# Fitting a minibinder to an NAD(+) diphosphatase

How can a small helical protein cover greasy side chains without stranding the polar groups beside them? This site on the NAD(+) diphosphatase from Acidaminococcus poses that problem, with phenylalanines and methionines on its strands and charged and polar residues in the surrounding loops and helices. Every structure and binding outcome here is a computed prediction, with no assay behind it.

Target sequence: MHFEYCPTCGSHLQPKPAGDEGPVPFCPVCQRYWFDFFYSCIIILLCNEQDEVVLCKQPHLSQEYESITSGFIMPGETAEETAHREVREELGLTLDRMIPEGTYWFSKGQMLMHGFLGFVRKQPFRLSQEVTSAHWVPILDLPQTAYPETPENVIYPLWRKLLAMKGLEEPKKRK

Starting 80-residue binder: MTAEEAFKRFETLALRLIASGKTTFAEKDVKELKSLYRQTFKLMDEDNDPDNYQLYIFIYKRMRRIVKSNKTIERILAGV

Co-folded model of the target and the binder:
Amino acid sequence: MHFEYCPTCGSHLQPKPAGDEGPVPFCPVCQRYWFDFFYSCIIILLCNEQDEVVLCKQPHLSQEYESITSGFIMPGETAEETAHREVREELGLTLDRMIPEGTYWFSKGQMLMHGFLGFVRKQPFRLSQEVTSAHWVPILDLPQTAYPETPENVIYPLWRKLLAMKGLEEPKKRK
Amino acid sequence: MTAEEAFKRFETLALRLIASGKTTFAEKDVKELKSLYRQTFKLMDEDNDPDNYQLYIFIYKRMRRIVKSNKTIERILAGV
Repeated sequence: MHFEYCPTCGSHLQPKPAGDEGPVPFCPVCQRYWFDFFYSCIIILLCNEQDEVVLCKQPHLSQEYESITSGFIMPGETAEETAHREVREELGLTLDRMIPEGTYWFSKGQMLMHGFLGFVRKQPFRLSQEVTSAHWVPILDLPQTAYPETPENVIYPLWRKLLAMKGLEEPKKRK
Repeated sequence: MTAEEAFKRFETLALRLIASGKTTFAEKDVKELKSLYRQTFKLMDEDNDPDNYQLYIFIYKRMRRIVKSNKTIERILAGV
């Protein structure tokens, strides 16, 4: 993410070299560099003891497709703490355990996503306002209603890791 | 204009108004805030590109956090 105006004084930032880095937004009034930043996030695929996963919908998004739980890491939280908090806040679920499954760059949002598999006991949901619906779906059925696979769609890397853990084969898809 | 561009304009205006510390905003700012709020969601609703869904989840979450952070903005945007 790139600053255009000084967060302190509101002056228009000017490009200025910063050591061996190329031009960085610089406030000539505050005499301060404003380096680029990105968001730190989690994304978690939840699985229960009956080999079902959680798919959900959000306001203002497709009514045909579903996604998995994700959220921003807040200052002072670890990625694991964020995953517990988001699952509890959005779905009312308590994680029994989780497995970190790598990190993923999402270029459109300038987001570093921390991927997890999460394990819960099957129980009723308690949805927040950020989730319009949620349900349990058999692991192998995930591609039927989840957002389509694209190069940066983190749902599918996590899903394949879950399949491998369970010794399940991916359903055939037309190429 | 993309939903992300509309959101960035909304964010810039909303954060400026929050930083002012005022409980009443100029009529033109209220109208622009409502317009950008509606336009952001409209552009999200109209975009079927599957590459954008995660971006839109985060735009929605970010907008909610901004709105909830200020009682005047929350009141202005109620029912919008």

The binder lays its third helix across the site, while its second helix meets a target loop at His60. Each variant is compared with the baseline, the best design so far. Replacements always belong to the binder, and target residues are identified as such.

## L55F/F58L

Does L55F/F58L tend to improve or spoil binding? It is predicted to spoil it. In the third helix, Phe58 fills a pocket lined by target Cys41, Gly71, Phe72, Met111 and Met113, of which Leu58 reaches only Phe72 and Met111. Phe55 adds contact with target Gly109, apparently too little to compensate. The starting design remains the baseline.

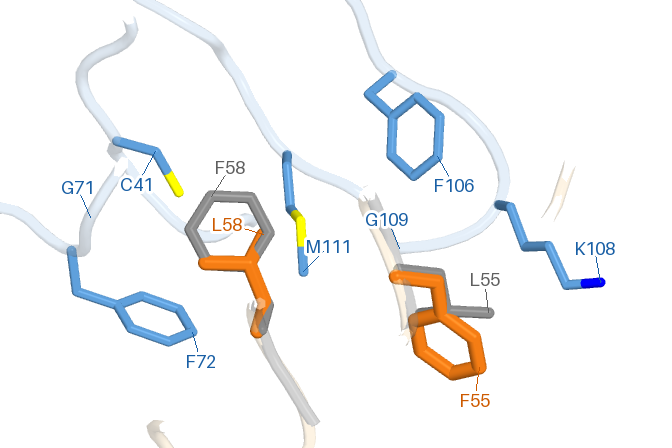
F58L and L55F near target Phe72, Phe106 and Met111, with old side chains gray, new ones orange and target residues blue. Throughout, dashed lines are the polar contacts of just the one model drawn; the description keeps to bonds found in a majority of the models.

## D45K/R65I

What is the verdict on D45K/R65I? Favorable: stronger predicted binding. Lys45, in the second helix, keeps the aspartate's contact with target His60 and adds a backbone-to-backbone hydrogen bond. Binder Tyr56 also bonds to that histidine, and binder Asn48 to target Ser62. Ile65 gives up the arginine's contact with target Met74. A better seat against the loop may explain the gain, though neither replacement is tested alone. This variant becomes the baseline.

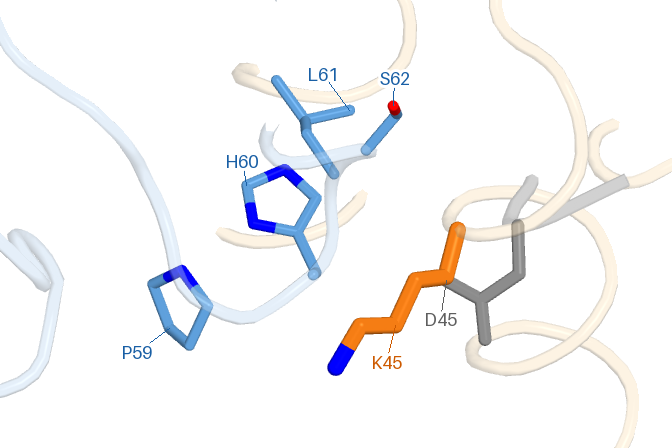
D45K beside target Pro59, His60, Leu61 and Ser62.

## Y53F/L55S/F58D/R64K

What happens when the binder carries Y53F/L55S/F58D/R64K? Predicted binding deteriorates sharply, and no reliable bound arrangement emerges. Asp58 would bury a charge in the greasy pocket, a plausible cause. Phe53 also lacks the hydroxyl for bonding to target Asn153, Ser55 offers target Phe106 less surface, and Lys64 alters a salt-bridge partner of target Glu130. The baseline stays.

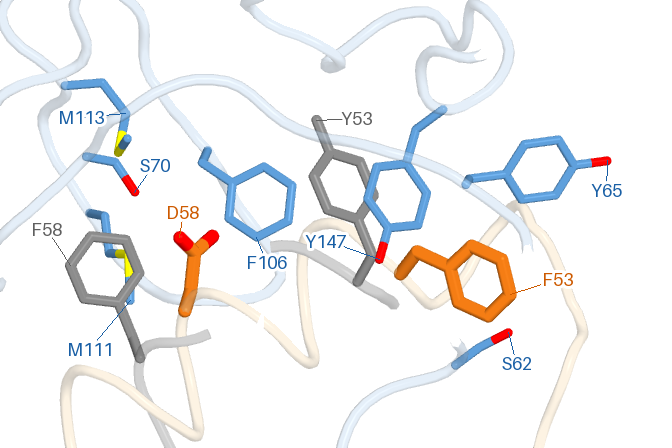
F58D and Y53F with target Phe106, Met111, Met113 and Tyr147.

## K45F/Q54F

Suppose we introduce K45F/Q54F: how does binding respond? It decreases in the model. Phe45 preserves the backbone bond to target His60 and adds contact with target Leu61. Phe54 reaches target Ile43 and Val154 but cannot make the glutamine's hydrogen bond to target Ser70. Extra greasy contact may not repay leaving a polar group without its partner. Neither replacement is kept.

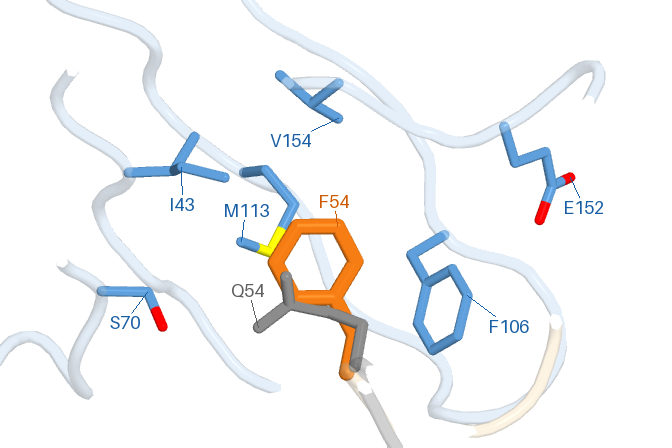
Q54F among target Ile43, Ser70, Phe106 and Val154.

## K45E/Y53H/F58M/R62I

Is K45E/Y53H/F58M/R62I likely to help or harm binding? The prediction is that it harms it. His53 retains only target Tyr147 among the tyrosine's partners, and Ile62 loses the arginine's hydrogen bond to target Tyr39. Met58 covers most of the pocket but misses target Ser70, while Glu45 keeps the backbone bond. Several modest losses may add up, and the baseline holds.

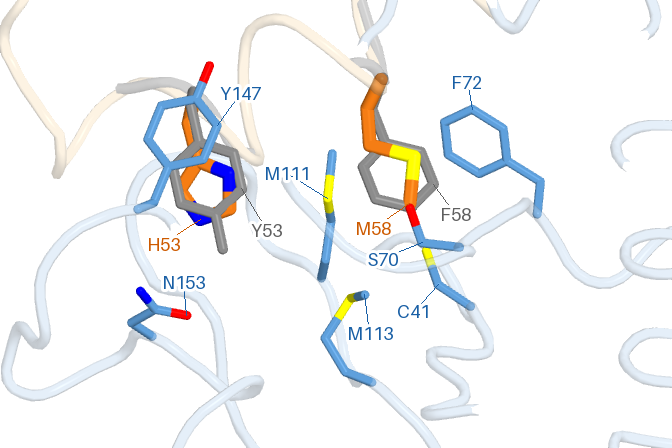
F58M and Y53H near target Ser70, Phe72, Tyr147 and Asn153.

## D51E/Y56T/F58M/Y60L

How does D51E/Y56T/F58M/Y60L fare? Very unfavorably: predicted binding is much weaker. The longer Glu51 gains a salt bridge with target Lys108, but three rings disappear. Thr56 only grazes target Leu61 and loses the bond to target His60, Leu60 trades target His60 and Glu130 for Pro59, and Met58 misses target Ser70 and Met113. The new charge pair seems unable to offset the thinner packing. The baseline is unchanged.

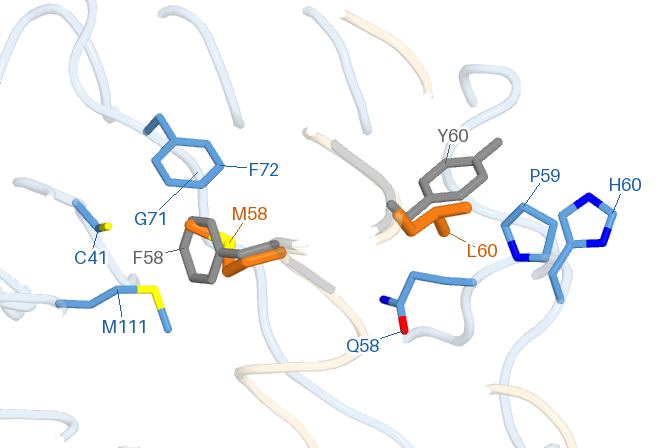
F58M and Y60L with target Pro59, His60, Phe72 and Met111.

## Y56W/F58V

What becomes of binding with Y56W/F58V? It probably deteriorates a great deal. The short, branched Val58 touches only target Met111, likely leaving the pocket underfilled. Trp56 still rests against target Leu61, but the hydrogen bonds from binder positions 45 and 56 to target His60 vanish, as does that from binder Gln54 to target Ser70. Both replacements are dropped.

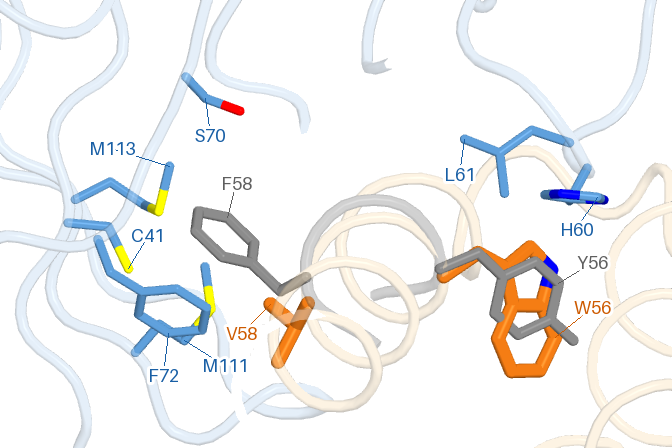
Y56W and F58V near target His60, Leu61, Phe72 and Met111.

## Q54E/F58Y/R62T/R64E

If we introduce Q54E/F58Y/R62T/R64E, where does binding go? It falls steeply in the prediction. Tyr58 meets only target Tyr39 and Met111, suggesting that the pocket does not accommodate its hydroxyl. Glu54 loses the bond to target Ser70, and Thr62 and Glu64 make no lasting contact. Target Glu130, which paired with Arg64, would be expected to repel a glutamate. The baseline stands.

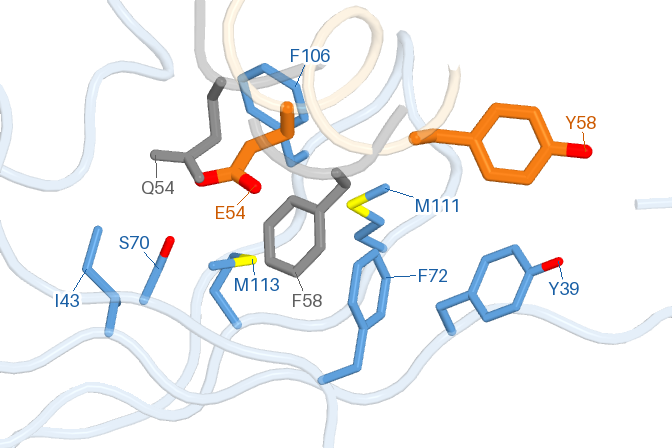
F58Y and Q54E among target Tyr39, Ser70, Phe106 and Met111.

## N48Y/Y56W/I57R/Y60H

Would N48Y/Y56W/I57R/Y60H improve or spoil binding? It is predicted to spoil it badly, leaving the binder's placement uncertain. Asn48, in a binder loop, had bonded to target Ser62 and Glu64, while Tyr56, Ile57 and Tyr60 lay along the target stretch from Gln58 to Leu61. A charged arginine may suit Ile57's hydrophobic contact poorly, but there is no dependable structure to check. Nothing carries forward.

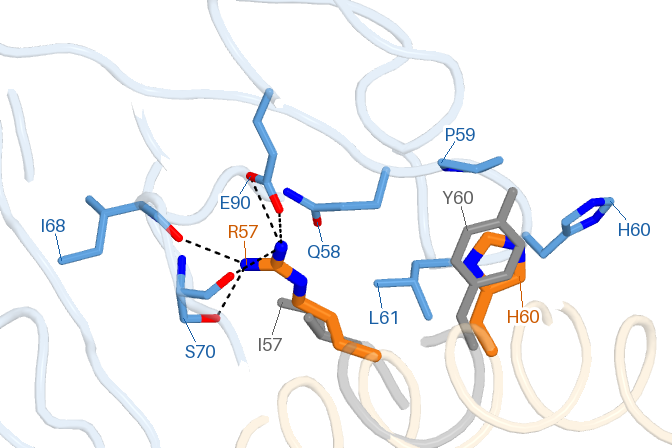
I57R and Y60H beside target Gln58, Pro59, His60 and Leu61.

## F41K/Y53L/L55N/Y56N

What is the verdict on F41K/Y53L/L55N/Y56N? Favorable: the model expects stronger binding. Lys41 still touches target His60. Leu53 gives up the bond to target Asn153 and nestles against target Tyr65 and Tyr147, with binder Ile57 now reaching the latter too. Asn55 contacts target Phe106 and Lys108, while Asn56 merely brushes target Leu61 and loses the bond to target His60.

The contacts do not clearly explain the gain, especially as binder Lys61 loses its salt bridge with target Glu86. Polar side chains may simply suit the rim of the interface. All four replacements enter the baseline.

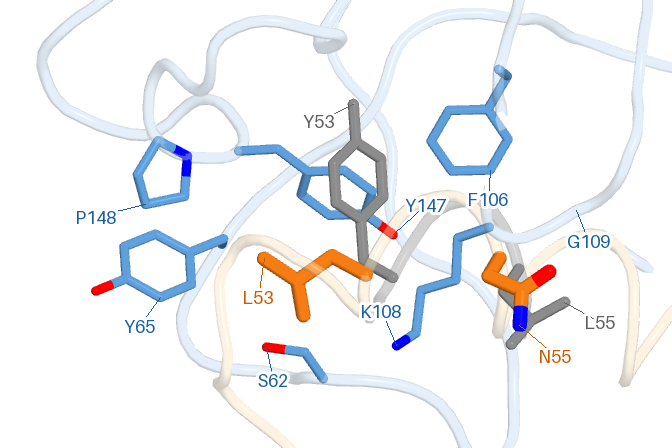
Y53L and L55N near target Tyr65, Phe106, Lys108 and Tyr147.

## P50E/F58M

What happens with P50E/F58M in the binder? Binding probably deteriorates greatly. Glu50 keeps the proline's contact with target Pro148 and adds Thr150, and binder Arg62 regains its bond to target Tyr39. However, Met58 loses target Ser70, Gly71 and Met113. A flexible chain may fill the pocket less well than a flat ring, though removing proline from the start of the helix could also matter. The baseline stays.

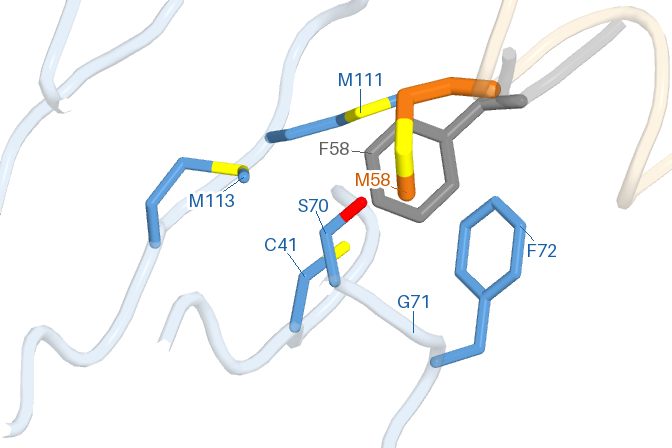
F58M among target Cys41, Ser70, Gly71, Phe72, Met111 and Met113.

## K41L/L53Y/F58M/T72N

Suppose we make K41L/L53Y/F58M/T72N: what follows? Predicted binding decreases sharply. Tyr53 recovers the bond to target Asn153 but leaves target Tyr65, and binder Ile57 loses target Tyr147. Met58 again misses target Ser70 and Met113. Leu41 keeps contact with target His60, and position 72, in the fourth helix, stays clear of the target. The restored bond apparently cannot cover the packing losses, so the variant is set aside.

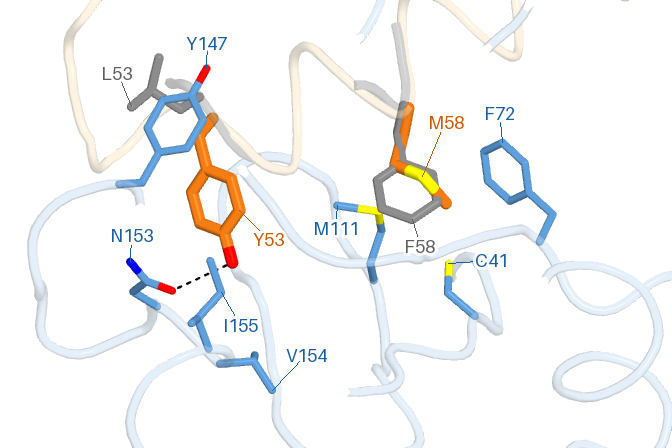
F58M and L53Y with target Phe72, Met111, Tyr147 and Asn153.

## K41I/D51E/L53Y/Q54L

Does K41I/D51E/L53Y/Q54L tend to strengthen or weaken binding? It is predicted to weaken it greatly, even with Phe58 in place. Leu54 gains target Met113 but forfeits the bond to target Ser70, a likely cost. Tyr53 touches target Asn153 without bonding, and Glu51 meets target Thr150 but forms no salt bridge. Ile41 still touches target His60, though binder Lys45 loses its backbone bond there. The baseline is retained.

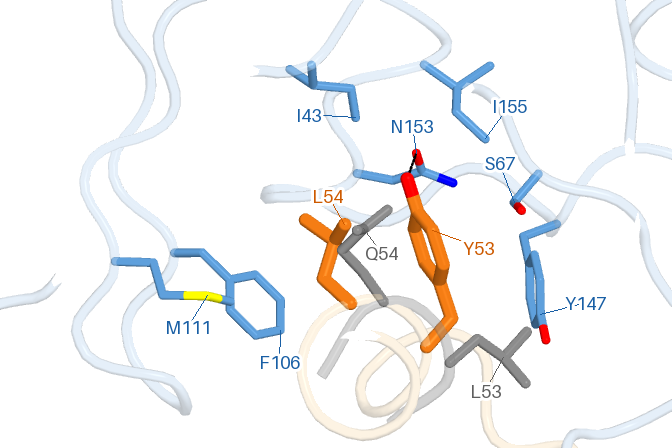
L53Y and Q54L near target Ser67, Phe106, Tyr147 and Asn153.

## L53H/I57M/F58Q/R62H

How does L53H/I57M/F58Q/R62H come out? Very unfavorably: predicted binding is far weaker, and the model cannot settle on a trustworthy complex. Gln58 would put a polar amide in the hydrophobic pocket, perhaps the main penalty. The other replacements alter the side chains that met target Tyr147, Leu61 and Phe72, so the cause cannot be isolated. None is kept.

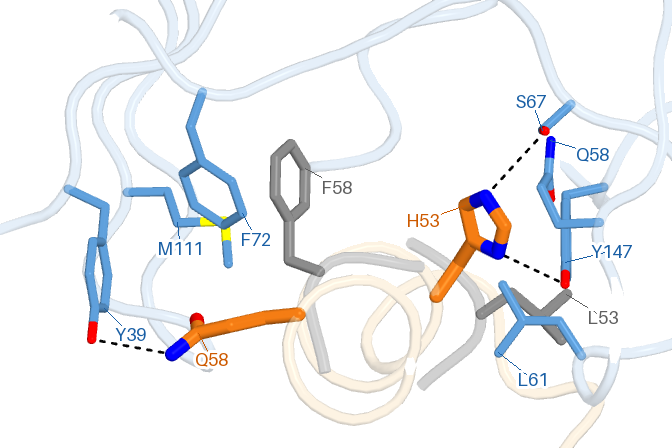
F58Q and L53H with target Leu61, Phe72, Met111 and Tyr147.

## K41S/Q54M/N55Y/F58M

What happens to binding with K41S/Q54M/N55Y/F58M? It probably deteriorates. Ser41 gains a hydrogen bond to target His60, and Tyr55 reaches target Gly109. But Met54 trades the bond to target Ser70 for contacts with target Tyr147 and Asn153, while Met58 shifts toward target Tyr39 and Gly109, away from Cys41 and Met113. Gains at the edge seem not to repay these central losses. The baseline holds.

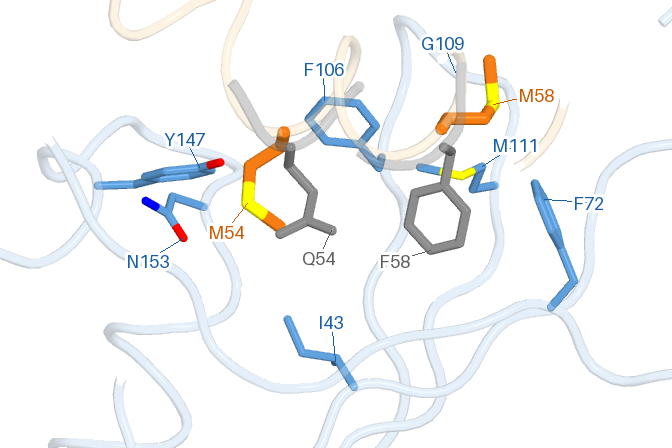
F58M and Q54M among target Phe72, Phe106, Met111 and Tyr147.

## What this target wants

The best design combines D45K/R65I with F41K/Y53L/L55N/Y56N. Its predicted binding is far better than that of the starting design, and its interface is modelled with confidence.

Final sequence: MTAEEAFKRFETLALRLIASGKTTFAEKDVKELKSLYRQTKKLMKEDNDPDNLQNNIFIYKRMRIIVKSNKTIERILAGV

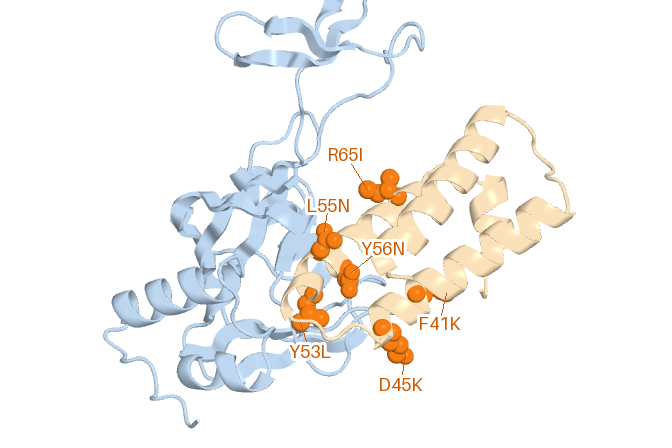
The whole final complex, with the target pale blue, the binder pale orange and the side chains that differ from the start as orange spheres.

The predictions favor phenylalanine at binder position 58, in the pocket around target Phe72 and Met111, and glutamine at 54, bonding to target Ser70. Every variant that changes either one fares worse, although always alongside other replacements.

Around these, the favored design sets hydrophobic Leu53 and Ile57 against target Tyr147, and Tyr60 along the target's His60 loop. Binder Lys45 holds that loop through its backbone, and Asn48 bonds to target Ser62 and Glu64. Positive charge meets the acidic patch: binder Lys61, which is never varied, pairs with target Glu90 and Glu130, and binder Arg64 with Glu130. Binder positions 41, 55 and 56 accept polar side chains.

The predictions argue against smaller, more flexible or more polar residues at 58, negative charge facing target Glu130, and trading the bond to target Ser70 for hydrophobic bulk.